Client: The target is a MOSC domain-containing protein from a Verrucomicrobiota bacterium.

Target sequence: MSQELVGRVVSLHLHPAKPGTPSKPVDFVDVVAGKGIEGEPRYFGRISQATGQPGRRQISLIEREQIAAHAASLGLEIIPPGAVRANIETHGIDLIAWVGQQIEIGGAVLLLAEPRTPCEKMEAVCKGLRERMQNNRQGVMAQVVHSGRIRVNDPIKLVKAARPA

Starting minibinder: MTKKEKLEIVRVTNKNLFELAKSLEKFAKKKGLLTSEIKVEIWSSFFELEKILSKISKKIKKQ

Predicted complex (target, then binder):
Amino acid sequence: MSQELVGRVVSLHLHPAKPGTPSKPVDFVDVVAGKGIEGEPRYFGRISQATGQPGRRQISLIEREQIAAHAASLGLEIIPPGAVRANIETHGIDLIAWVGQQIEIGGAVLLLAEPRTPCEKMEAVCKGLRERMQNNRQGVMAQVVHSGRIRVNDPIKLVKAARPA
Amino acid sequence: MTKKEKLEIVRVTNKNLFELAKSLEKFAKKKGLLTSEIKVEIWSSFFELEKILSKISKKIKKQ
């Protein structure tokens, strides 16, 4: 049974090592189960103090559609890839609707763990952006379930349930 | 036409293309024709046009 295509990777970015610099665009990332994106200074390998388990916030994703919606609503020019500081920008998939589900991208499997919370840096992108991103309009955080490589333009597919409902 | 006016045309054009993609998705969904593949194709098409508009915007800014 073939997995259903639900989206594609538009762009990939790493947070900068130096504060105050833009996120770095990359053509691919290697993701490590339980840790996140190799070479990403934010969240990689972190352990939740509350549970003693790997953190739920290993990779950030946002739909490019949401970024475009924010620009349209606020009367802005096109917001460049990476400006909202997500690791993975997608199109096609409704990320919020799939929280709790697993997706396959390239050779990797991710669990879409929770909605992403907007930060103060969104106001630096444009005035009013942080408020516009409230109410689950700024993507999701994910955990790496299965290690692999993710490339720009990779298809995103829904992972078949581990057991029938 | 000023640089500012040209950039405003690009902004409005991009907004209109975005709204068109949304309308097409809504139409297909309402008629029971929306598949995941069609949704991906609609938004992939919008994104390619957005890239073109971004290139045009960059050329205007360098004038």

Consultant: The structures are computer models, and every effect on binding is predicted from them rather than measured.

Client: The first mutant is E8K/F46Y. What happens?

Consultant: Binder Glu8, in helix 1, has no stable contact with the target, while Phe46, in helix 2, rests against target Ala68. Predicted affinity falls. The mutant has no reliable modelled placement, so I cannot separate the charge reversal from the added hydroxyl. The starting design stays.

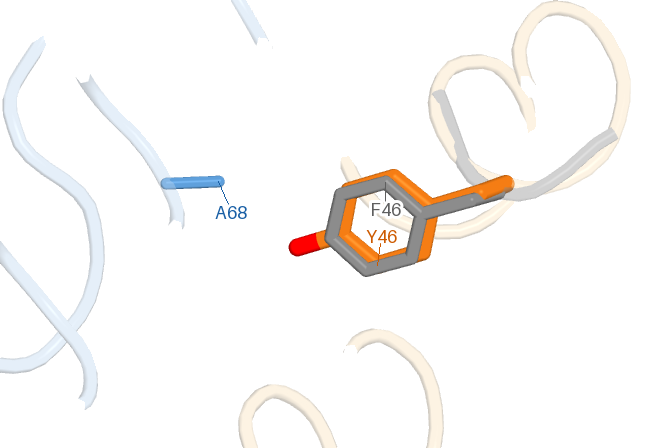
F46Y beside target Ala68, with the old side chain gray, the new one orange and target residues blue. Dashes in these pictures mark polar contacts in a single prediction; the text goes by what most predictions agree on, which may be fewer bonds.

Client: What about S36T/S54G, both in helix 2?

Consultant: Binder Ser36 hydrogen-bonds to target Glu4, and Ser54 grazes target Ile78. This mutant ranks lower than the start, and its position on the target is uncertain. Glycine may loosen the helix, or threonine's methyl may hinder the hydrogen bond.

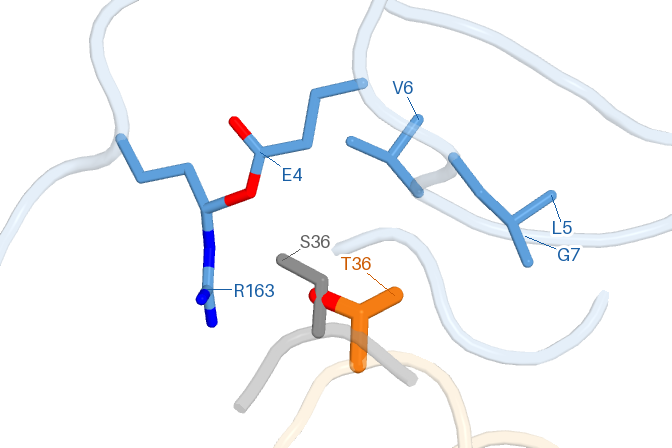
S36T with target Glu4, Leu5, Val6 and Gly7.

Client: And N14D/F18I, in helix 1?

Consultant: Binder Asn14 touches target Ile78, and Phe18 covers Ala68, Ala69 and Ala72 on a target helix. The pair is predicted to weaken binding greatly, and yields no dependable complex. Alanines leave a shallow hydrophobic surface that a broad ring may cover better than isoleucine. Aspartate also brings negative charge near target Glu77.

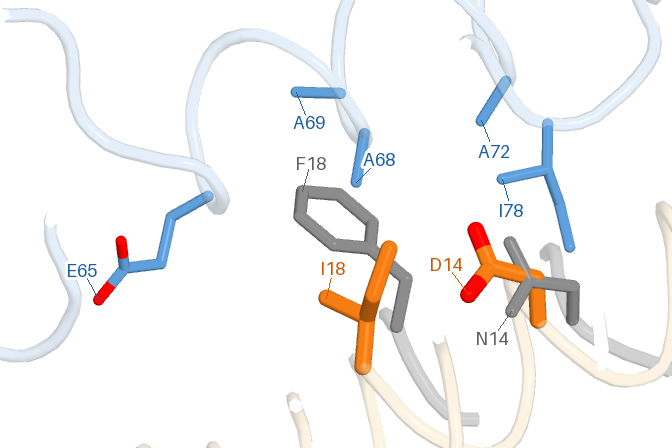
N14D/F18I with target Ala68, Ala69, Ala72 and Ile78.

Client: How does N14Q/K61G fare?

Consultant: Besides changing binder Asn14 at target Ile78, it removes Lys61, near the end of helix 2, which forms a salt bridge with target Glu77. It underperforms the start in silico. With no trustworthy structure, the lost charge pair and the longer amide both remain possible causes.

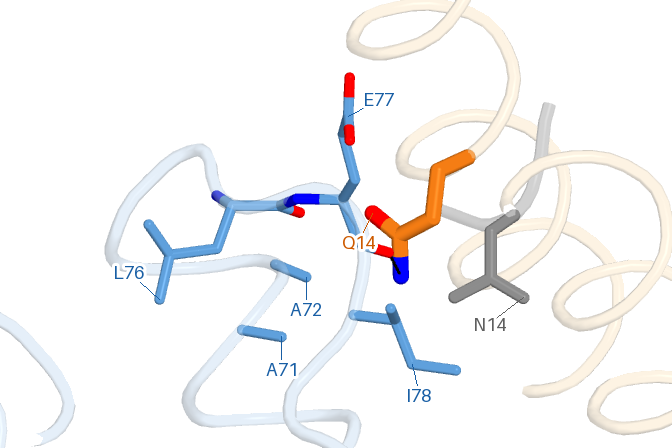
N14Q with target Leu76, Glu77 and Ile78.

Client: What do the predictions say about E37L/F47Y?

Consultant: Both sit in the binder's helix 2, where Glu37 brushes target Leu5 and Phe47 lies against target Val10 and Arg64. Predicted affinity rises sharply, making this the best design so far, and both replacements carry forward.

Tyr47 keeps those partners and adds target His91, whereas Leu37 still only brushes Leu5. Elsewhere, binder Val40 reaches His91, and Asn14 leaves Ile78 to touch Glu77 and hydrogen-bond to the target backbone at Leu76. Binder Arg11 and Lys15 slip away from Leu76 and Ala72. A ring with a polar tip plausibly suits this mixed hydrophobic and polar patch, though tyrosine's contribution is not isolated.

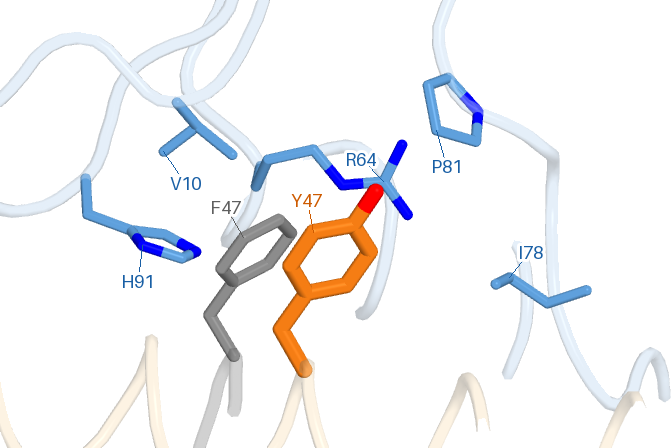
F47Y with target Val10, Arg64 and His91.

Client: On that background, what does V40I/E50I do?

Consultant: In helix 2, binder Val40 touches target Gly7, Arg8 and His91, while Glu50 forms a salt bridge with target Arg64 and touches Ile78. The mutant ranks about level with the best design so far and is not adopted. Ile40 adds target Leu5, and Ile50 keeps Ile78 but gives up the salt bridge. Either that bridge is worth little or the added packing offsets its loss.

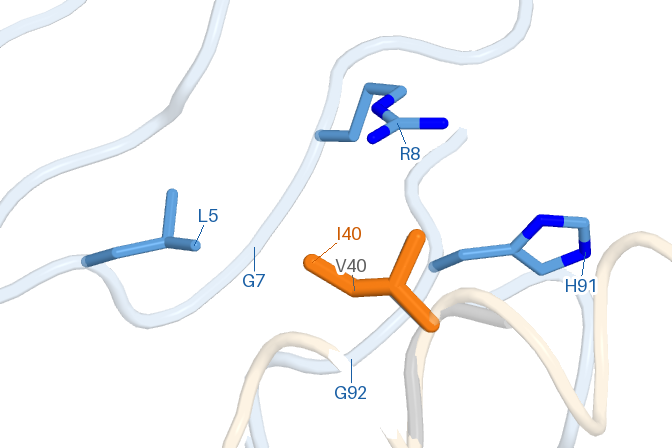
V40I with target Leu5, Gly7, Arg8 and His91.

Client: What about L7N/Y47H?

Consultant: Binder Leu7, in helix 1, has no lasting target contact, and Tyr47 meets target Val10, Arg64 and His91. The mutant ranks much lower. His47 retains only Val10, and Asn7 picks up target Glu77. Binder Asn14 trades its Leu76 hydrogen bond and Glu77 contact for Ile78, Val40 loses His91, and Arg11 and Leu53 gain contacts with the same target loop that holds Ile78. Histidine's smaller ring probably cannot span tyrosine's patch.

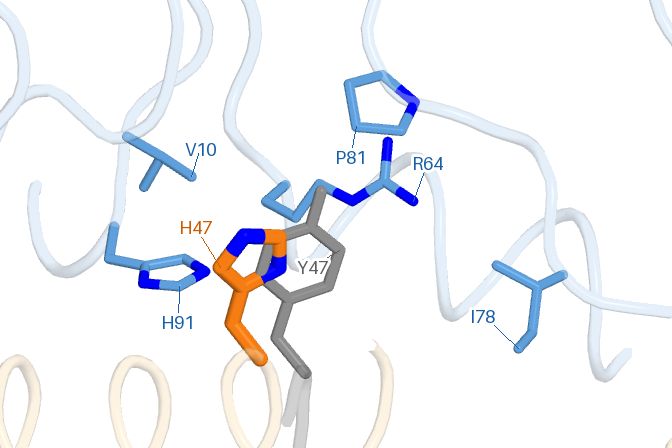
Y47H with target Val10, Arg64 and His91.

Client: And V40S/Y47W?

Consultant: Binder Val40 lies over target Gly7 and Arg8, and shares target His91 with Tyr47. Replacing both is predicted to weaken binding severely, and no convincing arrangement emerges. Serine offers less hydrophobic surface, and tryptophan may be too wide for the space by target Val10 and Arg64.

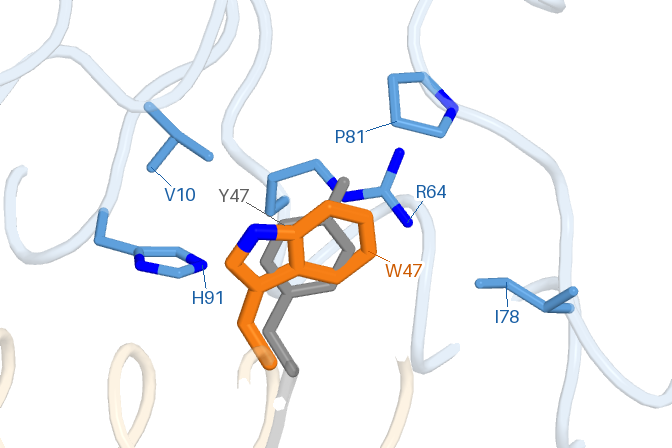
Y47W with target Val10, Arg64 and His91.

Client: How does N14T/E50Q compare?

Consultant: Binder Asn14 hydrogen-bonds to the target backbone at Leu76 and Glu77, and Glu50 pairs with target Arg64 beside Ile78. The mutant outperforms the best design so far in silico and takes its place, so both replacements carry forward.

Thr14 still touches Glu77, without the backbone bonds. Gln50 loses the salt bridge but keeps Ile78 and hydrogen-bonds to the backbone of Glu77. Unlike a charged glutamate, glutamine can donate a hydrogen bond and would not repel Glu77. That may explain the gain, but Thr14 could contribute too.

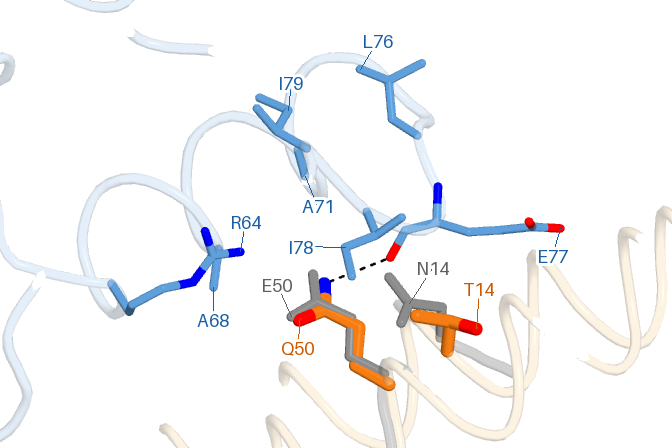
N14T/E50Q with target Arg64, Leu76, Glu77 and Ile78.

Client: From there, what does F18M/V40L do?

Consultant: Binder Phe18 covers the target's alanine patch, and Val40 now touches target Gly7 and Arg8. Predicted affinity falls steeply, and the model cannot place the binder with confidence. Methionine lacks a flat ring, while leucine branches farther from the backbone than valine or isoleucine, so shape may matter even among hydrophobic residues.

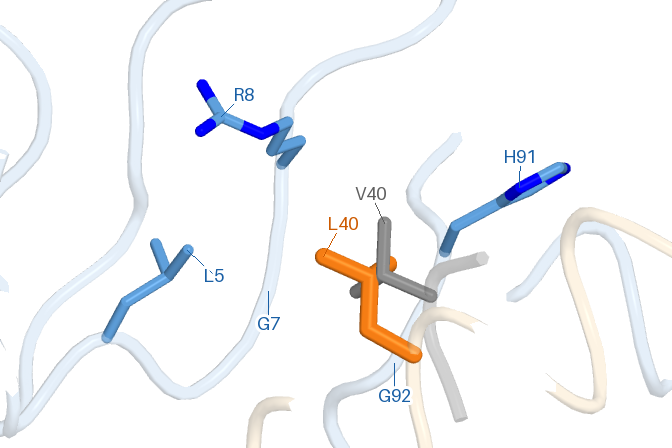
V40L with target Gly7, Arg8 and His91.

Client: What about L7F/F46Y?

Consultant: At this stage binder Leu7 skims target Glu77, and Phe46 skims target Ala68. The mutant underperforms badly in silico. Phe7 finds no stable partner, Tyr46 sits more closely against Ala68, and the binder's Val10 gains contact with Glu77 as Thr14 loses it. These small shifts do not explain so large a drop, although F46Y has now appeared in two lower-ranked mutants.

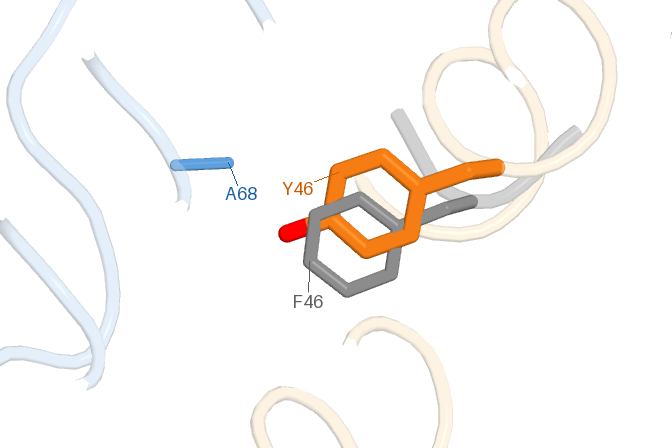
F46Y beside target Ala68.

Client: And K39H/Q50K, both in helix 2?

Consultant: Binder Lys39 lies against target Gly92 and hydrogen-bonds to its backbone, while Gln50 bonds to the backbone of target Glu77 and touches Ile78. This ranks far lower, with the binding geometry unresolved. Histidine may be too short to reach Gly92, and lysine at 50 could be repelled by target Arg64.

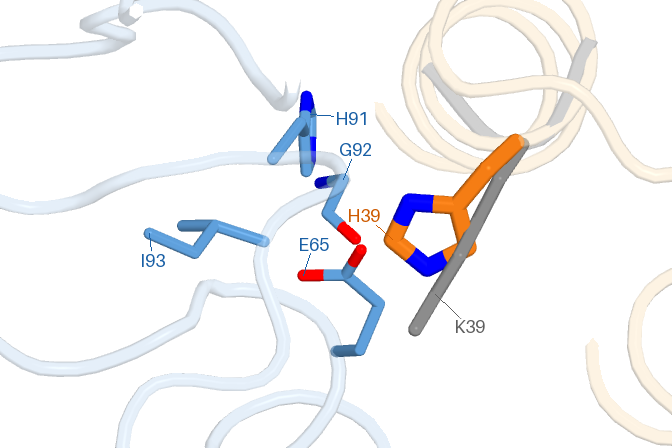
K39H laid onto the earlier design's pose, with target Glu65, His91 and Gly92.

Client: What is predicted for L7I/F18R?

Consultant: Binder Leu7 is only marginally in contact with target Glu77, whereas Phe18 spans target Ala68, Ala69 and Ala72. The computed affinity falls a long way, and no credible complex results. I suspect arginine more, since it puts a charge over methyl groups that cannot pair with it.

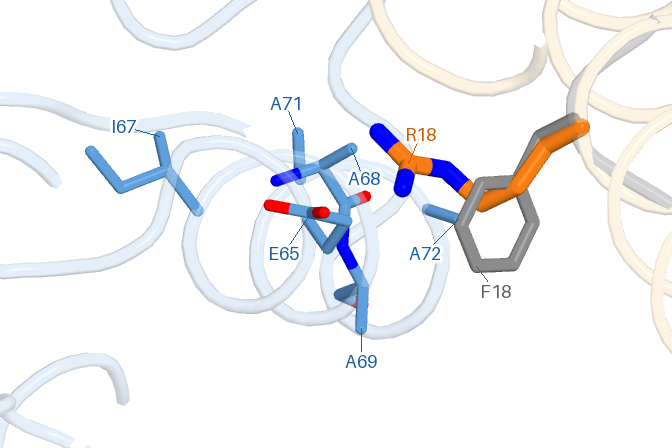
F18R laid onto the earlier design's pose, with target Ala68, Ala69 and Ala72.

Client: How about R11K/S57E?

Consultant: Binder Arg11, in helix 1, lightly touches target Gly75 and Glu77, and Ser57, in helix 2, hydrogen-bonds to Glu77. These replacements are predicted to weaken binding substantially, and leave the placement uncertain. Lysine preserves the positive charge, but glutamate swaps a hydrogen-bond donor for a negative charge facing another, which seems the likelier problem.

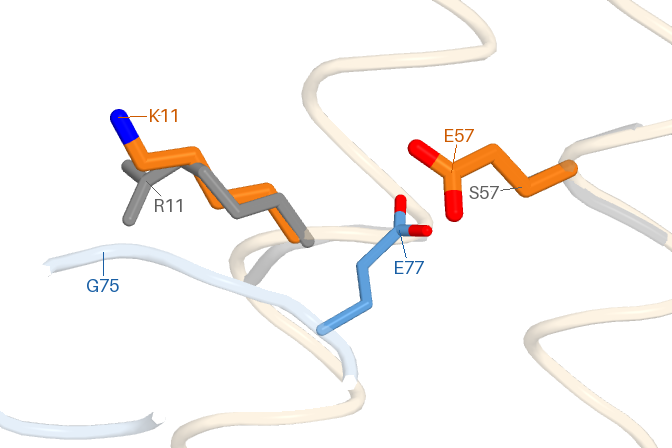
R11K/S57E laid onto the earlier design's pose, with target Gly75 and Glu77.

Client: What does T14K/K15N do in helix 1?

Consultant: Binder Thr14 rests on target Glu77, and Lys15 just reaches target Ala72. The mutant ranks far below the best design so far, with no reliable structure. Lysine might seem a natural partner for Glu77, but it may be too long here, and asparagine tends to destabilize a helix.

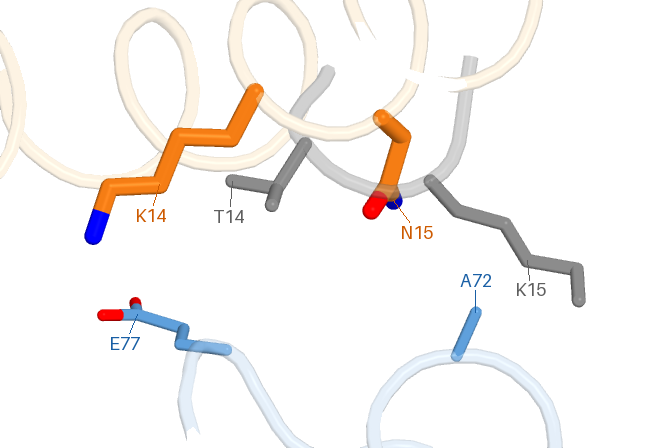
T14K/K15N with target Ala72 and Glu77.

Client: And R11L/S36F?

Consultant: Binder Arg11 sits at the fringe of target Gly75 and Glu77, and Ser36 now nestles against Val6 on a target strand. Predicted affinity falls heavily, and the model settles on no clear fit. Phenylalanine may crowd the strand, while leucine removes a positive charge near Glu77.

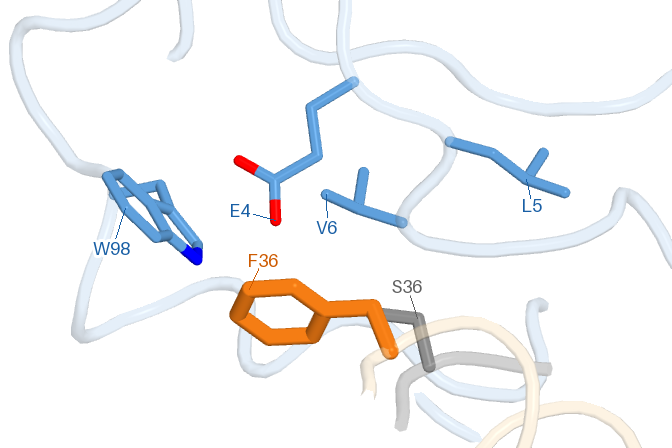
S36F with target Glu4, Leu5 and Val6.

Client: What about F18I/Q50D?

Consultant: Binder Phe18 covers the target alanines, and Gln50 holds the target loop at Glu77 and Ile78. This mutant underperforms by a wide margin in silico, and its contacts cannot be read reliably. Isoleucine again removes the ring, and aspartate is both shorter than glutamine and unable to donate its hydrogen bond.

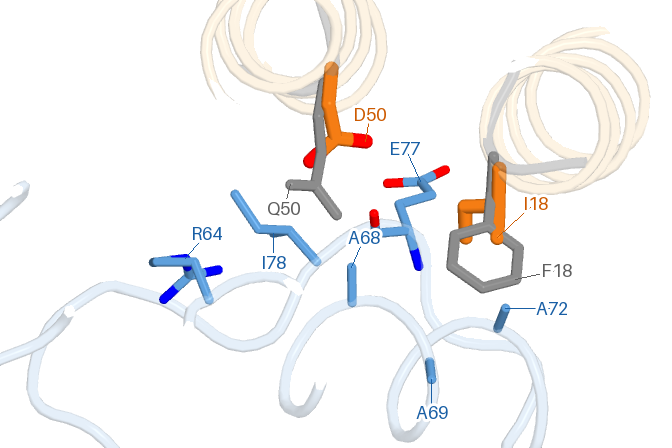
F18I/Q50D laid onto the earlier design's pose, with target Ala68, Ala72, Glu77 and Ile78.

Client: How does F18L/F46W do?

Consultant: Binder Phe18 touches target Ala68, Ala69 and Ala72, with Phe46 at the edge of Ala68. The pair is predicted to weaken binding markedly. Leu18 keeps only Ala68, while Trp46 reaches target Arg64, Ala68 and His91. Binder Lys61 regains its salt bridge with Glu77, but Ser36 loses Val6 and Gln50 loses Ile78. The new contacts apparently cannot make up for uncovering the alanines, or tryptophan itself may push the binder out of position.

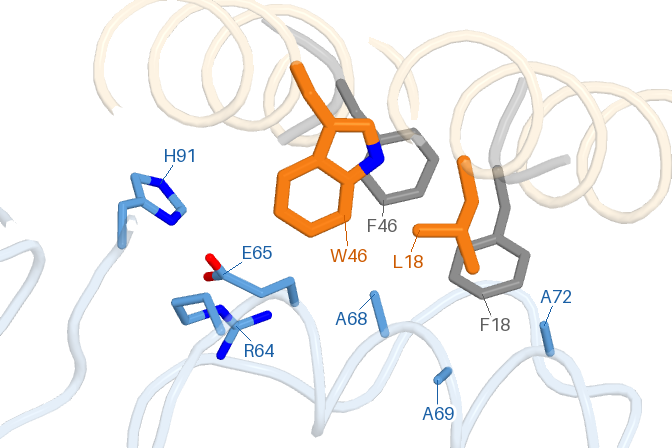
F18L/F46W with target Arg64, Ala68, Ala69, Ala72 and His91.

Client: And V10N/Q50W?

Consultant: The binder's own Val10, in helix 1, grazes target Glu77, and Gln50 bonds to that residue's backbone beside Ile78. The mutant ranks much lower and has no dependable placement. Tryptophan may be too bulky between target Arg64 and the loop, though asparagine could also unsettle helix 1.

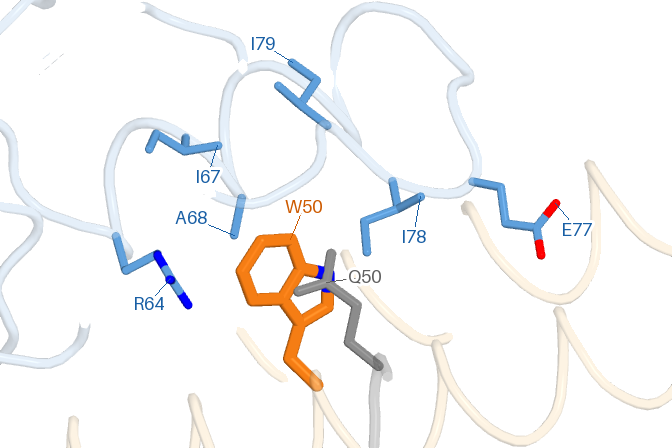
Q50W with target Arg64, Glu77 and Ile78.

Client: Which design comes out best overall?

Consultant: The one carrying N14T/E37L/F47Y/E50Q. It ranks far higher than the start, and its interface is predicted with confidence.

Final sequence: MTKKEKLEIVRVTTKNLFELAKSLEKFAKKKGLLTSLIKVEIWSSFYELQKILSKISKKIKKQ

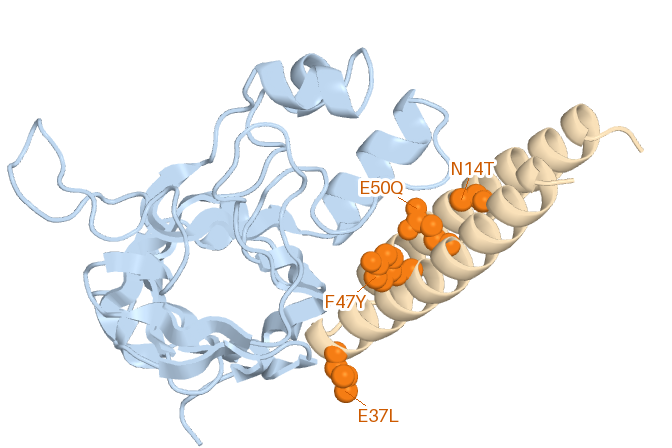
The whole final complex, with the target pale blue, the binder pale orange and side chains that differ from the start as orange spheres.

Client: So what does this target want from a binder?

Consultant: Every mutant pairs two replacements, so preferences at single positions are inferences. The predictions favor aromatic rings of the right size: binder Phe18 over the target's Ala68, Ala69 and Ala72, and Tyr47 against its Val10, Arg64 and His91. Between them, binder Trp43 touches target Glu65 and His91, though no mutant tests it.

Along the target's strand, they favor a small Ser36 at Val6 and a beta-branched valine, or perhaps isoleucine, at binder position 40 over Gly7 and Arg8. Binder Lys39 supplies the reach to bond with the backbone of target Gly92. Around the target's Glu77 and Ile78, they favor neutral polar binder residues: Thr14 for close contact, and Gln50 and Ser57 for hydrogen bonds. A salt bridge to target Arg64 appears dispensable.

The predictions disfavor mutants that remove the ring at binder position 18, put histidine or tryptophan at 47, enlarge 36 or 46, add negative charge near target Glu77, or replace Gln50 with lysine, aspartate or tryptophan.